Student: The target is the ChlI/MoxR AAA lid domain-containing protein from Verrucomicrobiales, possibly just one domain of it: MKTLIKEVANIRISDELRRYIVALSNATRSIEEVQLSASPRASLSLMKLSQALSLFEGRDFVTPETIQQVAPDVIAHRLVISPEAKFNGLTGRTIVETILEETPVPV

The starting binder is a nanobody: EVQLVESGGGLVQAGGSLRLSCVASGITYRFALAAWYRQPPGNERDWVATIIRDETFYADSVKGRFTVSRDNAKNTLYLQMNSLEPEDTATYYCWDGMEGIWGQGTLVTVSS

In silico complex, binder last:
């Protein structure tokens, strides 16, 4: 018998990658165009989604690439963006893409 | 508070079809990680299907017969069940992995 919940929880994620997830979530706090940044729940959700995707791709560990793939889906919806930034074409997704480009990726 | 409510269960003859729905209340975004499980009478809860972002995964026993999908505008997860067999009889549960919550279940009975 297979339970998705237990199998997802067994997917390994290194301390370096846990810190990377927190860094991605925290980066929204230093963006002037963001009026309300991502909460700590975003970090937990990013970890869960990264572990789940790793499981179904046949790995028993999370990679930086997996985190980068899922980060827009988790973080973008949690941002409140200033009206001026919205007028200029910024979205939660474009902000997350910029954060991903600018945040050092652990090796 | 987030709640999941399944519907669409019922009695159907073998070979028939049903579409189950799972509506999320209190969620303002999407089913990024969600699944269907089923519990046959007197047995353990078994995994049926999972949707992760845009990818879907199925238990071998339902491949080709069941399809999971979602409509984020309606905050709804679906399970289309075709070519039903008596062994598909179970209570079907919706699970949202982002919040870690279950629905109350909807009973599907497949008669021969």
């Amino acid at each position: 018998m297979k339970t998705l919940i237990k199998e997802v929880a067994n997917i390994r994620i290194s301390d370096e990658l846990r810190r990377y997830i927190v860094a991605l979530s925290n980066a929204t706090r230093s963006i002037e165009e963001v009026q309300l940044s991502a909460s700590p729940r975003a970090s937990l959700s990013l970890m869960k989604l990264s572990q789940a995707l790793s499981l179904f791709e046949g790995r028993d560990f999370v990679t930086p690439e997996t985190i980068q793939q899922v980060a827009p889906d988790v973080i973008a919806h949690r941002l409140v963006i200033s009206p001026e930034a919205k007028f200029n074409g910024l979205t939660g997704r474009t902000i997350v893409e910029t954060i991903l480009e600018e945040t050092p990726v652990p090796v | 508070e987030v709640q999941l409510v399944e519907s669409g269960g019922g009695l159907v003859q073998a070979g028939g079809s049903l579409r189950l729905s799972c509506v999320a209340s209190g969620i303002t975004y999407r089913f990024a990680l969600a699944a269907w499980y089923r519990q046959p009478p007197g047995n353990e809860r078994d995994w049926v299907a999972t949707i992760i972002r845009d990818e879907t995964f199925y238990a071998d026993s339902v491949k080709g017969r069941f399809t999971v999908s979602r409509d984020n505008a309606k905050n709804t997860l679906y399970l289309q069940m075709n070519s039903l067999e008596p062994e598909d009889t179970a209570t079907y549960y919706c699970w949202d992995g982002m919040e870690g919550i279950w629905g109350q279940g909807t009973l599907v009975t497949v008669s021969s």

How does it sit on the target?

Tutor: It lies against a largely helical surface. Numbering each chain sequentially, without an antibody scheme, the binder's Leu33, Trp47, Thr50, Ile52 and Phe57 gather around a hydrophobic patch formed by the target's Ala52, Leu53 and Phe56. Binder Trp95 and Trp102 rest on target Ile5, while binder Arg53 and Glu99 form salt bridges with target Asp73 and Arg41, respectively. All structures and changes in binding here are predictions, not measurements.

Student: What happens with leucine 33 to valine and isoleucine 52 to serine?

Tutor: The predicted effect is strongly negative, so the starting design remains our reference, the best so far. Both original side chains touch target Ala52, and the isoleucine also reaches Leu53 and Phe56. The candidate cannot be placed reliably on the target. Shrinking both probably removes hydrophobic cover, though their effects cannot be separated.

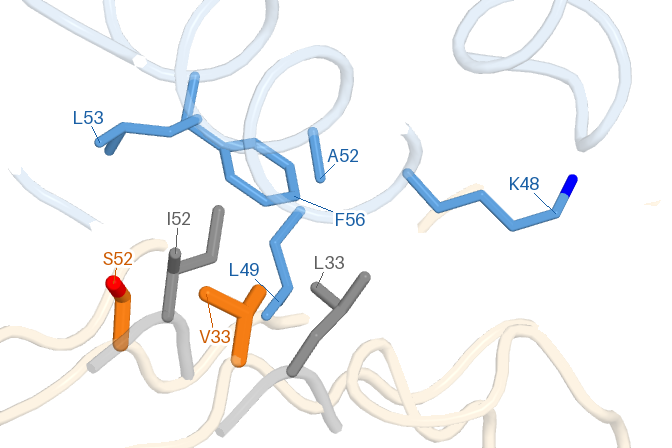
Leucine 33 to valine and isoleucine 52 to serine near target Ala52, Leu53 and Phe56, with old side chains gray, new ones orange and target residues blue. Dashes in these pictures mark polar contacts in a single prediction; the description keeps to bonds found in a majority of the models.

Student: And tryptophan 95 to phenylalanine with glycine 97 to tryptophan, in CDR3?

Tutor: This candidate is predicted to bind better and becomes the reference. Phe95 keeps the contact with target Ile5. Where Gly97 only grazes target Lys48, Trp97 lies against Leu4, Ile5 and Val8. Elsewhere, binder Tyr37 gains a hydrogen bond to the backbone of target Thr3, and binder Trp102 leaves Ile5. Burying more nonpolar surface plausibly helps, but neither substitution can be credited alone.

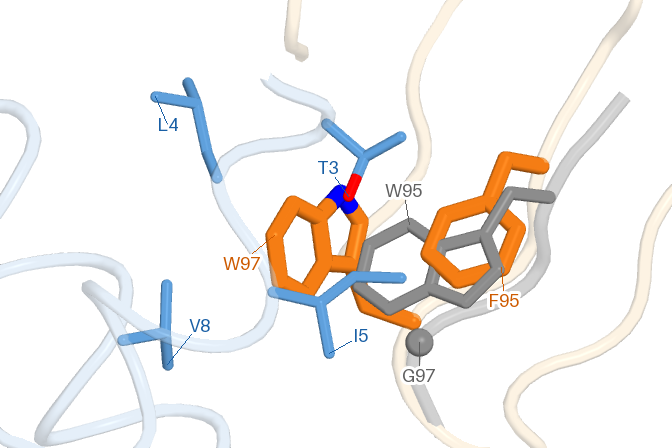
Tryptophan 95 to phenylalanine and glycine 97 to tryptophan, with target Thr3, Leu4, Ile5 and Val8.

Student: What about methionine 98 to leucine?

Tutor: Predicted binding is essentially unchanged, and the reference keeps methionine. Leucine still meets target Ser45 and Leu49 but no longer reaches Val74, which suggests that either hydrophobic side chain serves here.

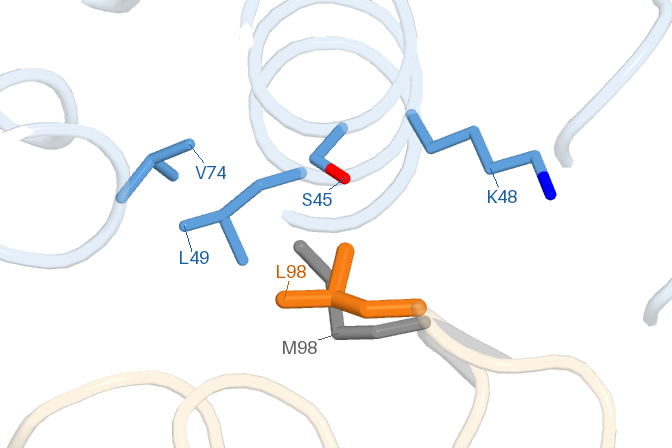
Methionine 98 to leucine, with target Ser45, Leu49 and Val74.

Student: How does tyrosine 29 to asparagine fare, in CDR1?

Tutor: The predicted effect is neutral, so tyrosine stays. Neither residue holds a lasting contact with the target in this design, which may be why the substitution matters so little.

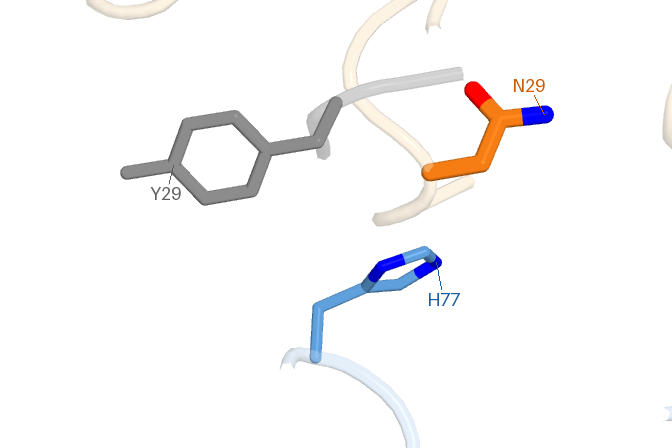
Tyrosine 29 to asparagine, with target His77.

Student: What comes of glutamate 55 to threonine with tryptophan 97 to isoleucine?

Tutor: That candidate is expected to be a weaker binder and is set aside. Threonine removes a negative charge close to target Glu57 but makes no lasting contact itself. Isoleucine only brushes target Thr3, Ile5 and Lys48, where tryptophan covers Leu4, Ile5 and Val8. In this setting, the lost packing seems to outweigh any relief from repulsion.

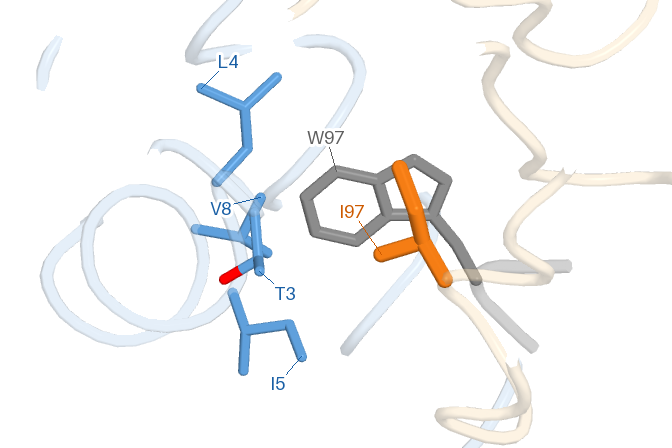
Tryptophan 97 to isoleucine, with target Thr3, Leu4, Ile5 and Val8.

Student: And phenylalanine 31 to methionine with isoleucine 52 to tyrosine?

Tutor: The predicted effect is positive, and both enter the reference. Position 31 has no persistent contact before or after. In CDR2, Tyr52 gives up isoleucine's contacts with target Ala52 and Phe56, keeps Leu53, and extends to Gln69, Val70 and Asp73. It also hydrogen-bonds to Asp73 and the Gln69 backbone, while binder Arg53 loses its packing in that area. A ring tipped with a hydroxyl seems suited to this boundary between nonpolar and polar surface, although Met31 may contribute too.

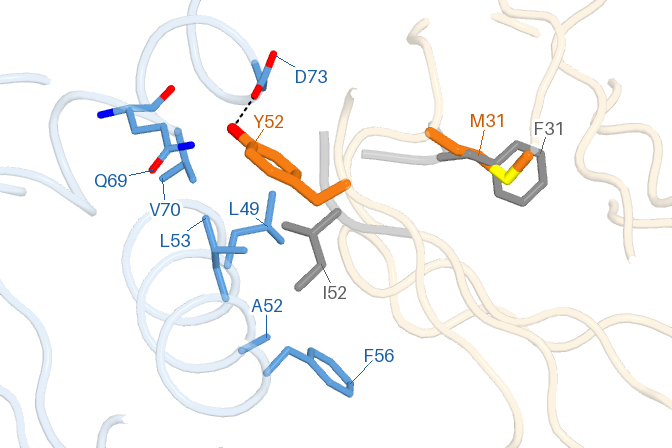
Isoleucine 52 to tyrosine and phenylalanine 31 to methionine, with target Leu53, Gln69, Val70 and Asp73.

Student: What does threonine 50 to valine do?

Tutor: It is predicted to bind much worse, so threonine stays. Both residues rest against target Phe56, and binder Met98 loses its contact with target His77, which hardly explains so large a drop. Valine has nearly the same shape with a methyl in place of the hydroxyl, so perhaps that hydroxyl supports the binder's local structure.

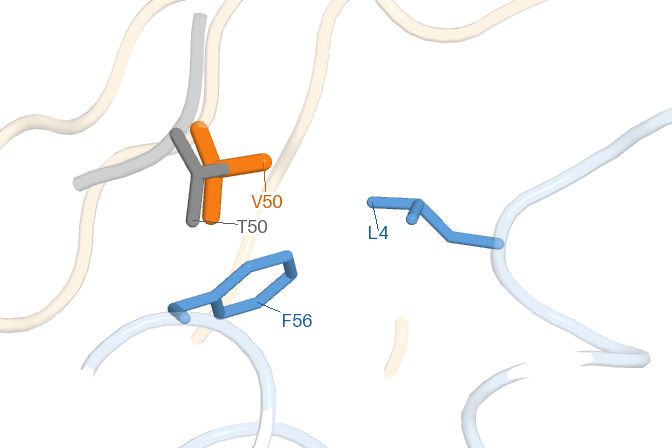
Threonine 50 to valine, with target Leu4 and Phe56.

Student: How about tyrosine 52 to tryptophan with tryptophan 97 to leucine?

Tutor: A far weaker binder is expected, and the reference stands. No dependable bound arrangement emerges, so the new contacts are unknown. Tryptophan is bulkier than tyrosine and lacks its hydroxyl for bonding to target Gln69 and Asp73. Leucine offers less surface where Trp97 now meets target Ile5, Val8, Ala52 and Phe56. Either could be responsible.

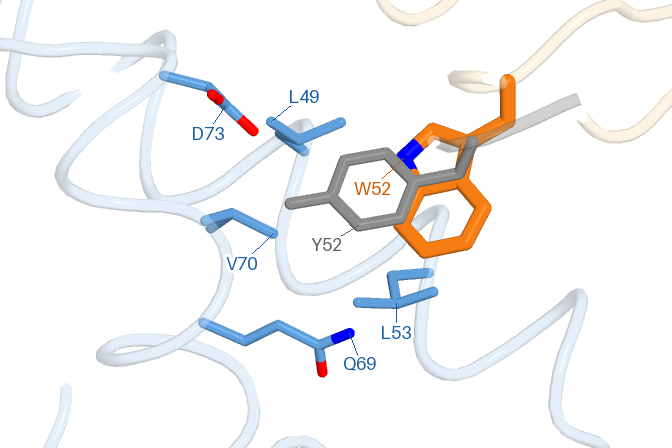
Tyrosine 52 to tryptophan, with target Leu53, Gln69, Val70 and Asp73.

Student: And tyrosine 29 to histidine with phenylalanine 57 to proline?

Tutor: The predicted effect is sharply negative, and neither is kept. In the current reference, Tyr29 touches target His77, and Phe57 lies across target Leu53, Phe56 and Glu57. The candidate's position on the target is uncertain. Proline is the likelier cause, since it removes an aromatic ring and constrains the backbone, but it is not tested alone.

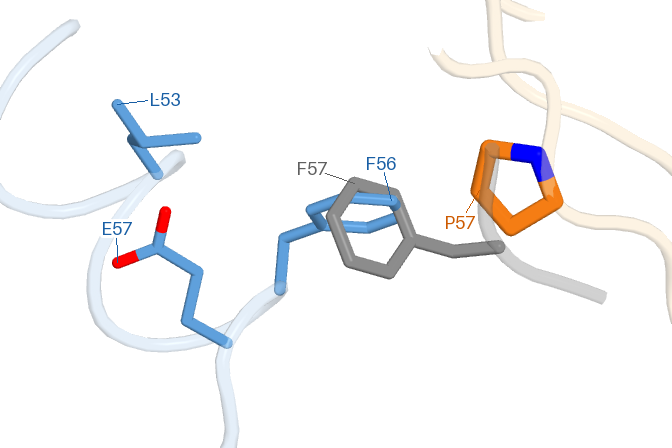
Phenylalanine 57 to proline, with target Leu53, Phe56 and Glu57.

Student: What follows from leucine 33 to glycine with glutamate 99 to serine?

Tutor: This pair is predicted to bind far worse and is dropped. It yields no trustworthy model of the complex. Glycine removes the side chain that meets target Leu49 and Ala52, and may loosen CDR1. Serine lacks the charge behind glutamate's salt bridges to target Arg41 and Arg78. This candidate alone cannot tell us which loss matters.

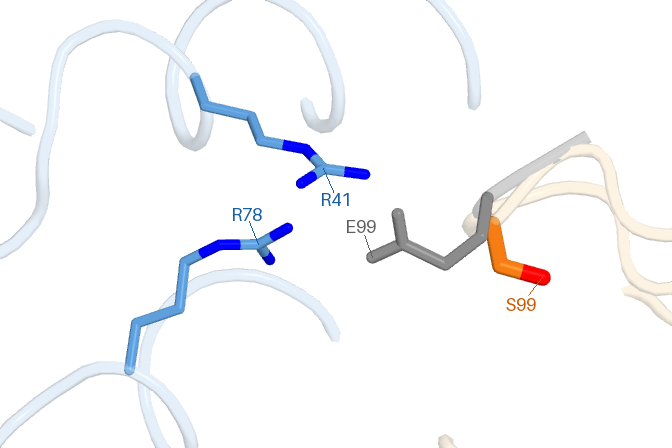
Glutamate 99 to serine, with the variant laid onto the earlier design's pose beside target Arg41 and Arg78.

Student: What about leucine 33 to methionine with tryptophan 97 to isoleucine?

Tutor: It is expected to bind about as well as the reference, which stays. Met33 keeps target Leu49 and Ala52 and adds Leu53 and Phe56. Ile97 retains only Phe56 from tryptophan's contacts, and binder Tyr37 and Trp47 lose their hydrogen bonds to the backbone of target Thr3 and Lys2. Methionine's longer reach may offset those losses.

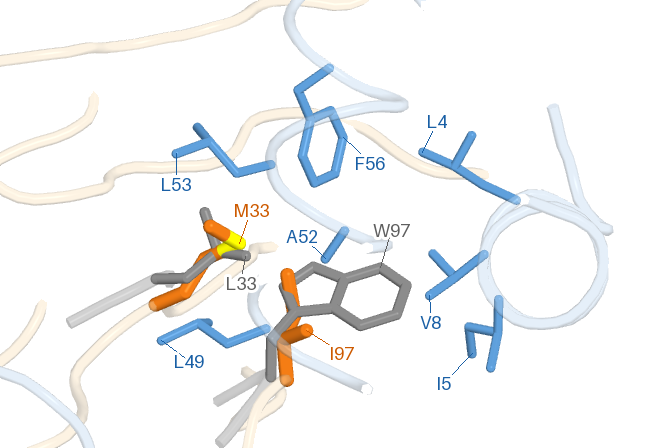
Leucine 33 to methionine and tryptophan 97 to isoleucine, with target Ile5, Val8, Leu49, Ala52 and Phe56.

Student: And leucine 33 to phenylalanine with phenylalanine 57 to aspartate?

Tutor: The candidate is expected to be a much weaker binder, so neither carries forward. Phe33 adds target Leu53 and Phe56 to leucine's contacts, but Asp57 keeps only Phe56, and binder Trp47 loses its hold on target Lys2 and Phe56. Aspartate brings negative charge toward a hydrophobic patch bordered by target Glu57, and the rigid ring at 33 could also displace its neighbours.

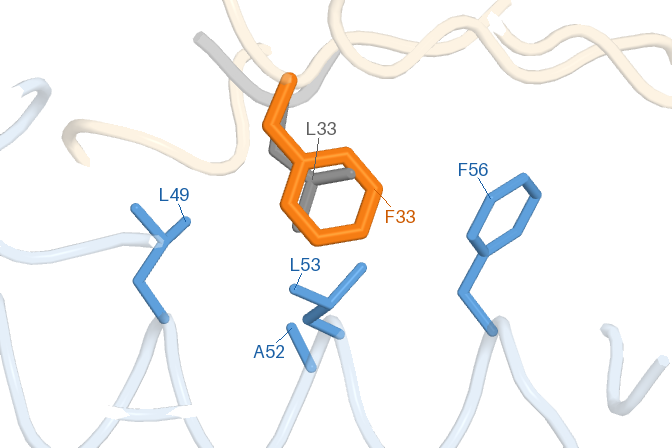
Leucine 33 to phenylalanine, with target Leu49, Ala52, Leu53 and Phe56.

Student: How do arginine 53 to histidine and glutamate 99 to lysine fare?

Tutor: Predicted binding hardly moves, and the reference is unchanged. His53 hydrogen-bonds to target Asp73, giving up arginine's salt bridge there and its bond to the Gln69 backbone, but also avoiding the like charge of target Arg93. Lys99 loses the bridges to target Arg41 and Arg78 and finds no regular partner. These salt bridges appear dispensable, which points toward glycine 33 as the trouble in its pairing with serine 99.

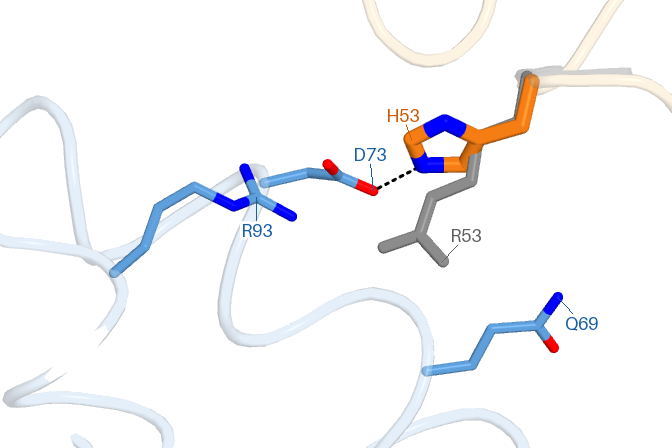
Arginine 53 to histidine, with target Gln69, Asp73 and Arg93.

Student: What does glutamate 55 to lysine do?

Tutor: It is predicted to bind better, and Lys55 joins the reference. Glutamate puts a negative charge beside target Glu57, whereas lysine forms a salt bridge with it. As this is the only substitution, turning repulsion into attraction is the likely explanation.

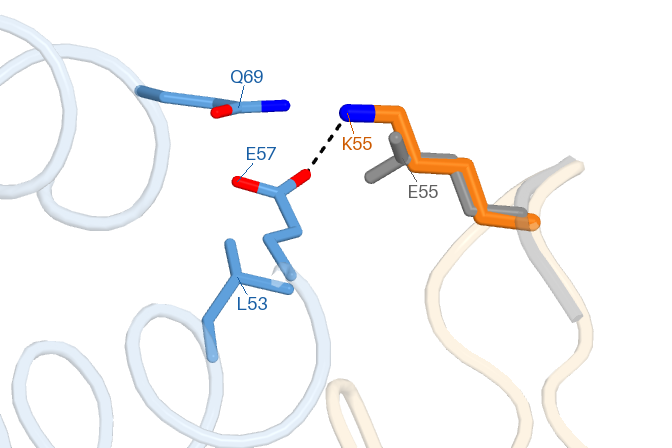
Glutamate 55 to lysine, with target Leu53, Glu57 and Gln69.

Student: And tyrosine 29 to arginine with leucine 33 to valine?

Tutor: The predicted effect is large and negative, so the reference holds. Arg29 touches target His77 as tyrosine does. Val33 keeps target Leu49 but loses Ala52, and binder Met98 comes away from Leu49. Valine may be too short for this spot, though an effect of arginine cannot be excluded.

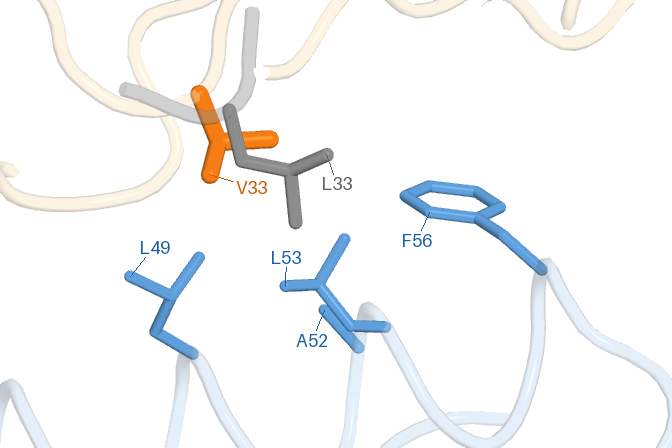
Leucine 33 to valine, with target Leu49, Ala52, Leu53 and Phe56.

Student: What about tyrosine 29 to phenylalanine?

Tutor: No appreciable change in binding is predicted, and tyrosine is retained. Phenylalanine does not maintain the contact with target His77, suggesting that this contact contributes little.

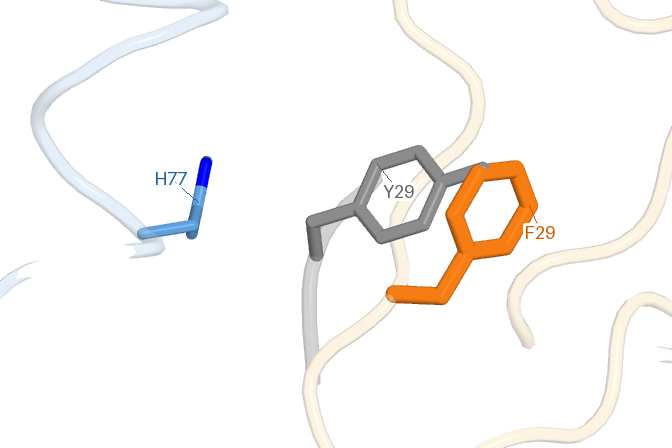
Tyrosine 29 to phenylalanine, with target His77.

Student: Which design comes out best overall?

Tutor: The one carrying phenylalanine 31 to methionine, isoleucine 52 to tyrosine, glutamate 55 to lysine, tryptophan 95 to phenylalanine and glycine 97 to tryptophan. It is predicted to bind far better than the start, with a confidently modelled interface. Its sequence is: EVQLVESGGGLVQAGGSLRLSCVASGITYRMALAAWYRQPPGNERDWVATIYRDKTFYADSVKGRFTVSRDNAKNTLYLQMNSLEPEDTATYYCFDWMEGIWGQGTLVTVSS

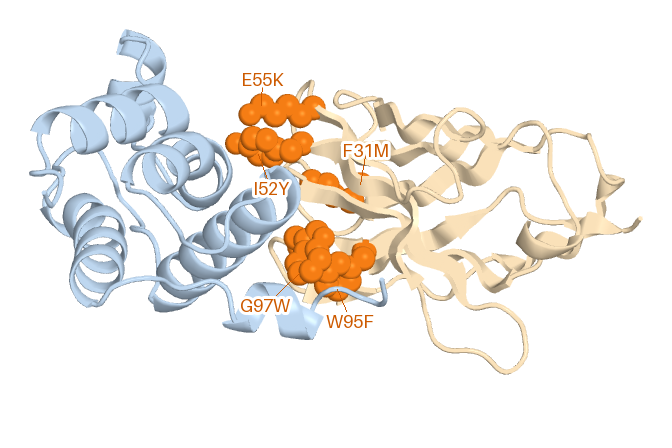
The whole final complex, with the target pale blue, the binder pale orange and side chains that differ from the start as orange spheres.

Student: So what does this target want from a binder?

Tutor: The predictions favor hydrophobic cover over the target's Leu4, Ile5 and Val8 and its helical patch of Leu49, Ala52, Leu53 and Phe56. On the binder, that means a large aromatic at 97 alongside Phe95, leucine or methionine at 33 and 98, and phenylalanine at 57. At the polar edge, they favor tyrosine at 52, bonding to target Gln69 and Asp73, and a positive charge at 55, facing target Glu57. The framework's Tyr37 and Trp47 add hydrogen bonds to the target's N-terminal backbone.

They disfavor replacing binder Thr50 with valine. Candidates with valine, glycine or phenylalanine at 33, serine or tryptophan at 52, or proline or aspartate at 57 are also predicted to bind much worse, though each carries a second substitution. A smaller side chain at 97 holds level with tryptophan only alongside Met33. There appears to be more freedom at 29, which accepts asparagine or phenylalanine, and at 53 and 99, which tolerate histidine and lysine together.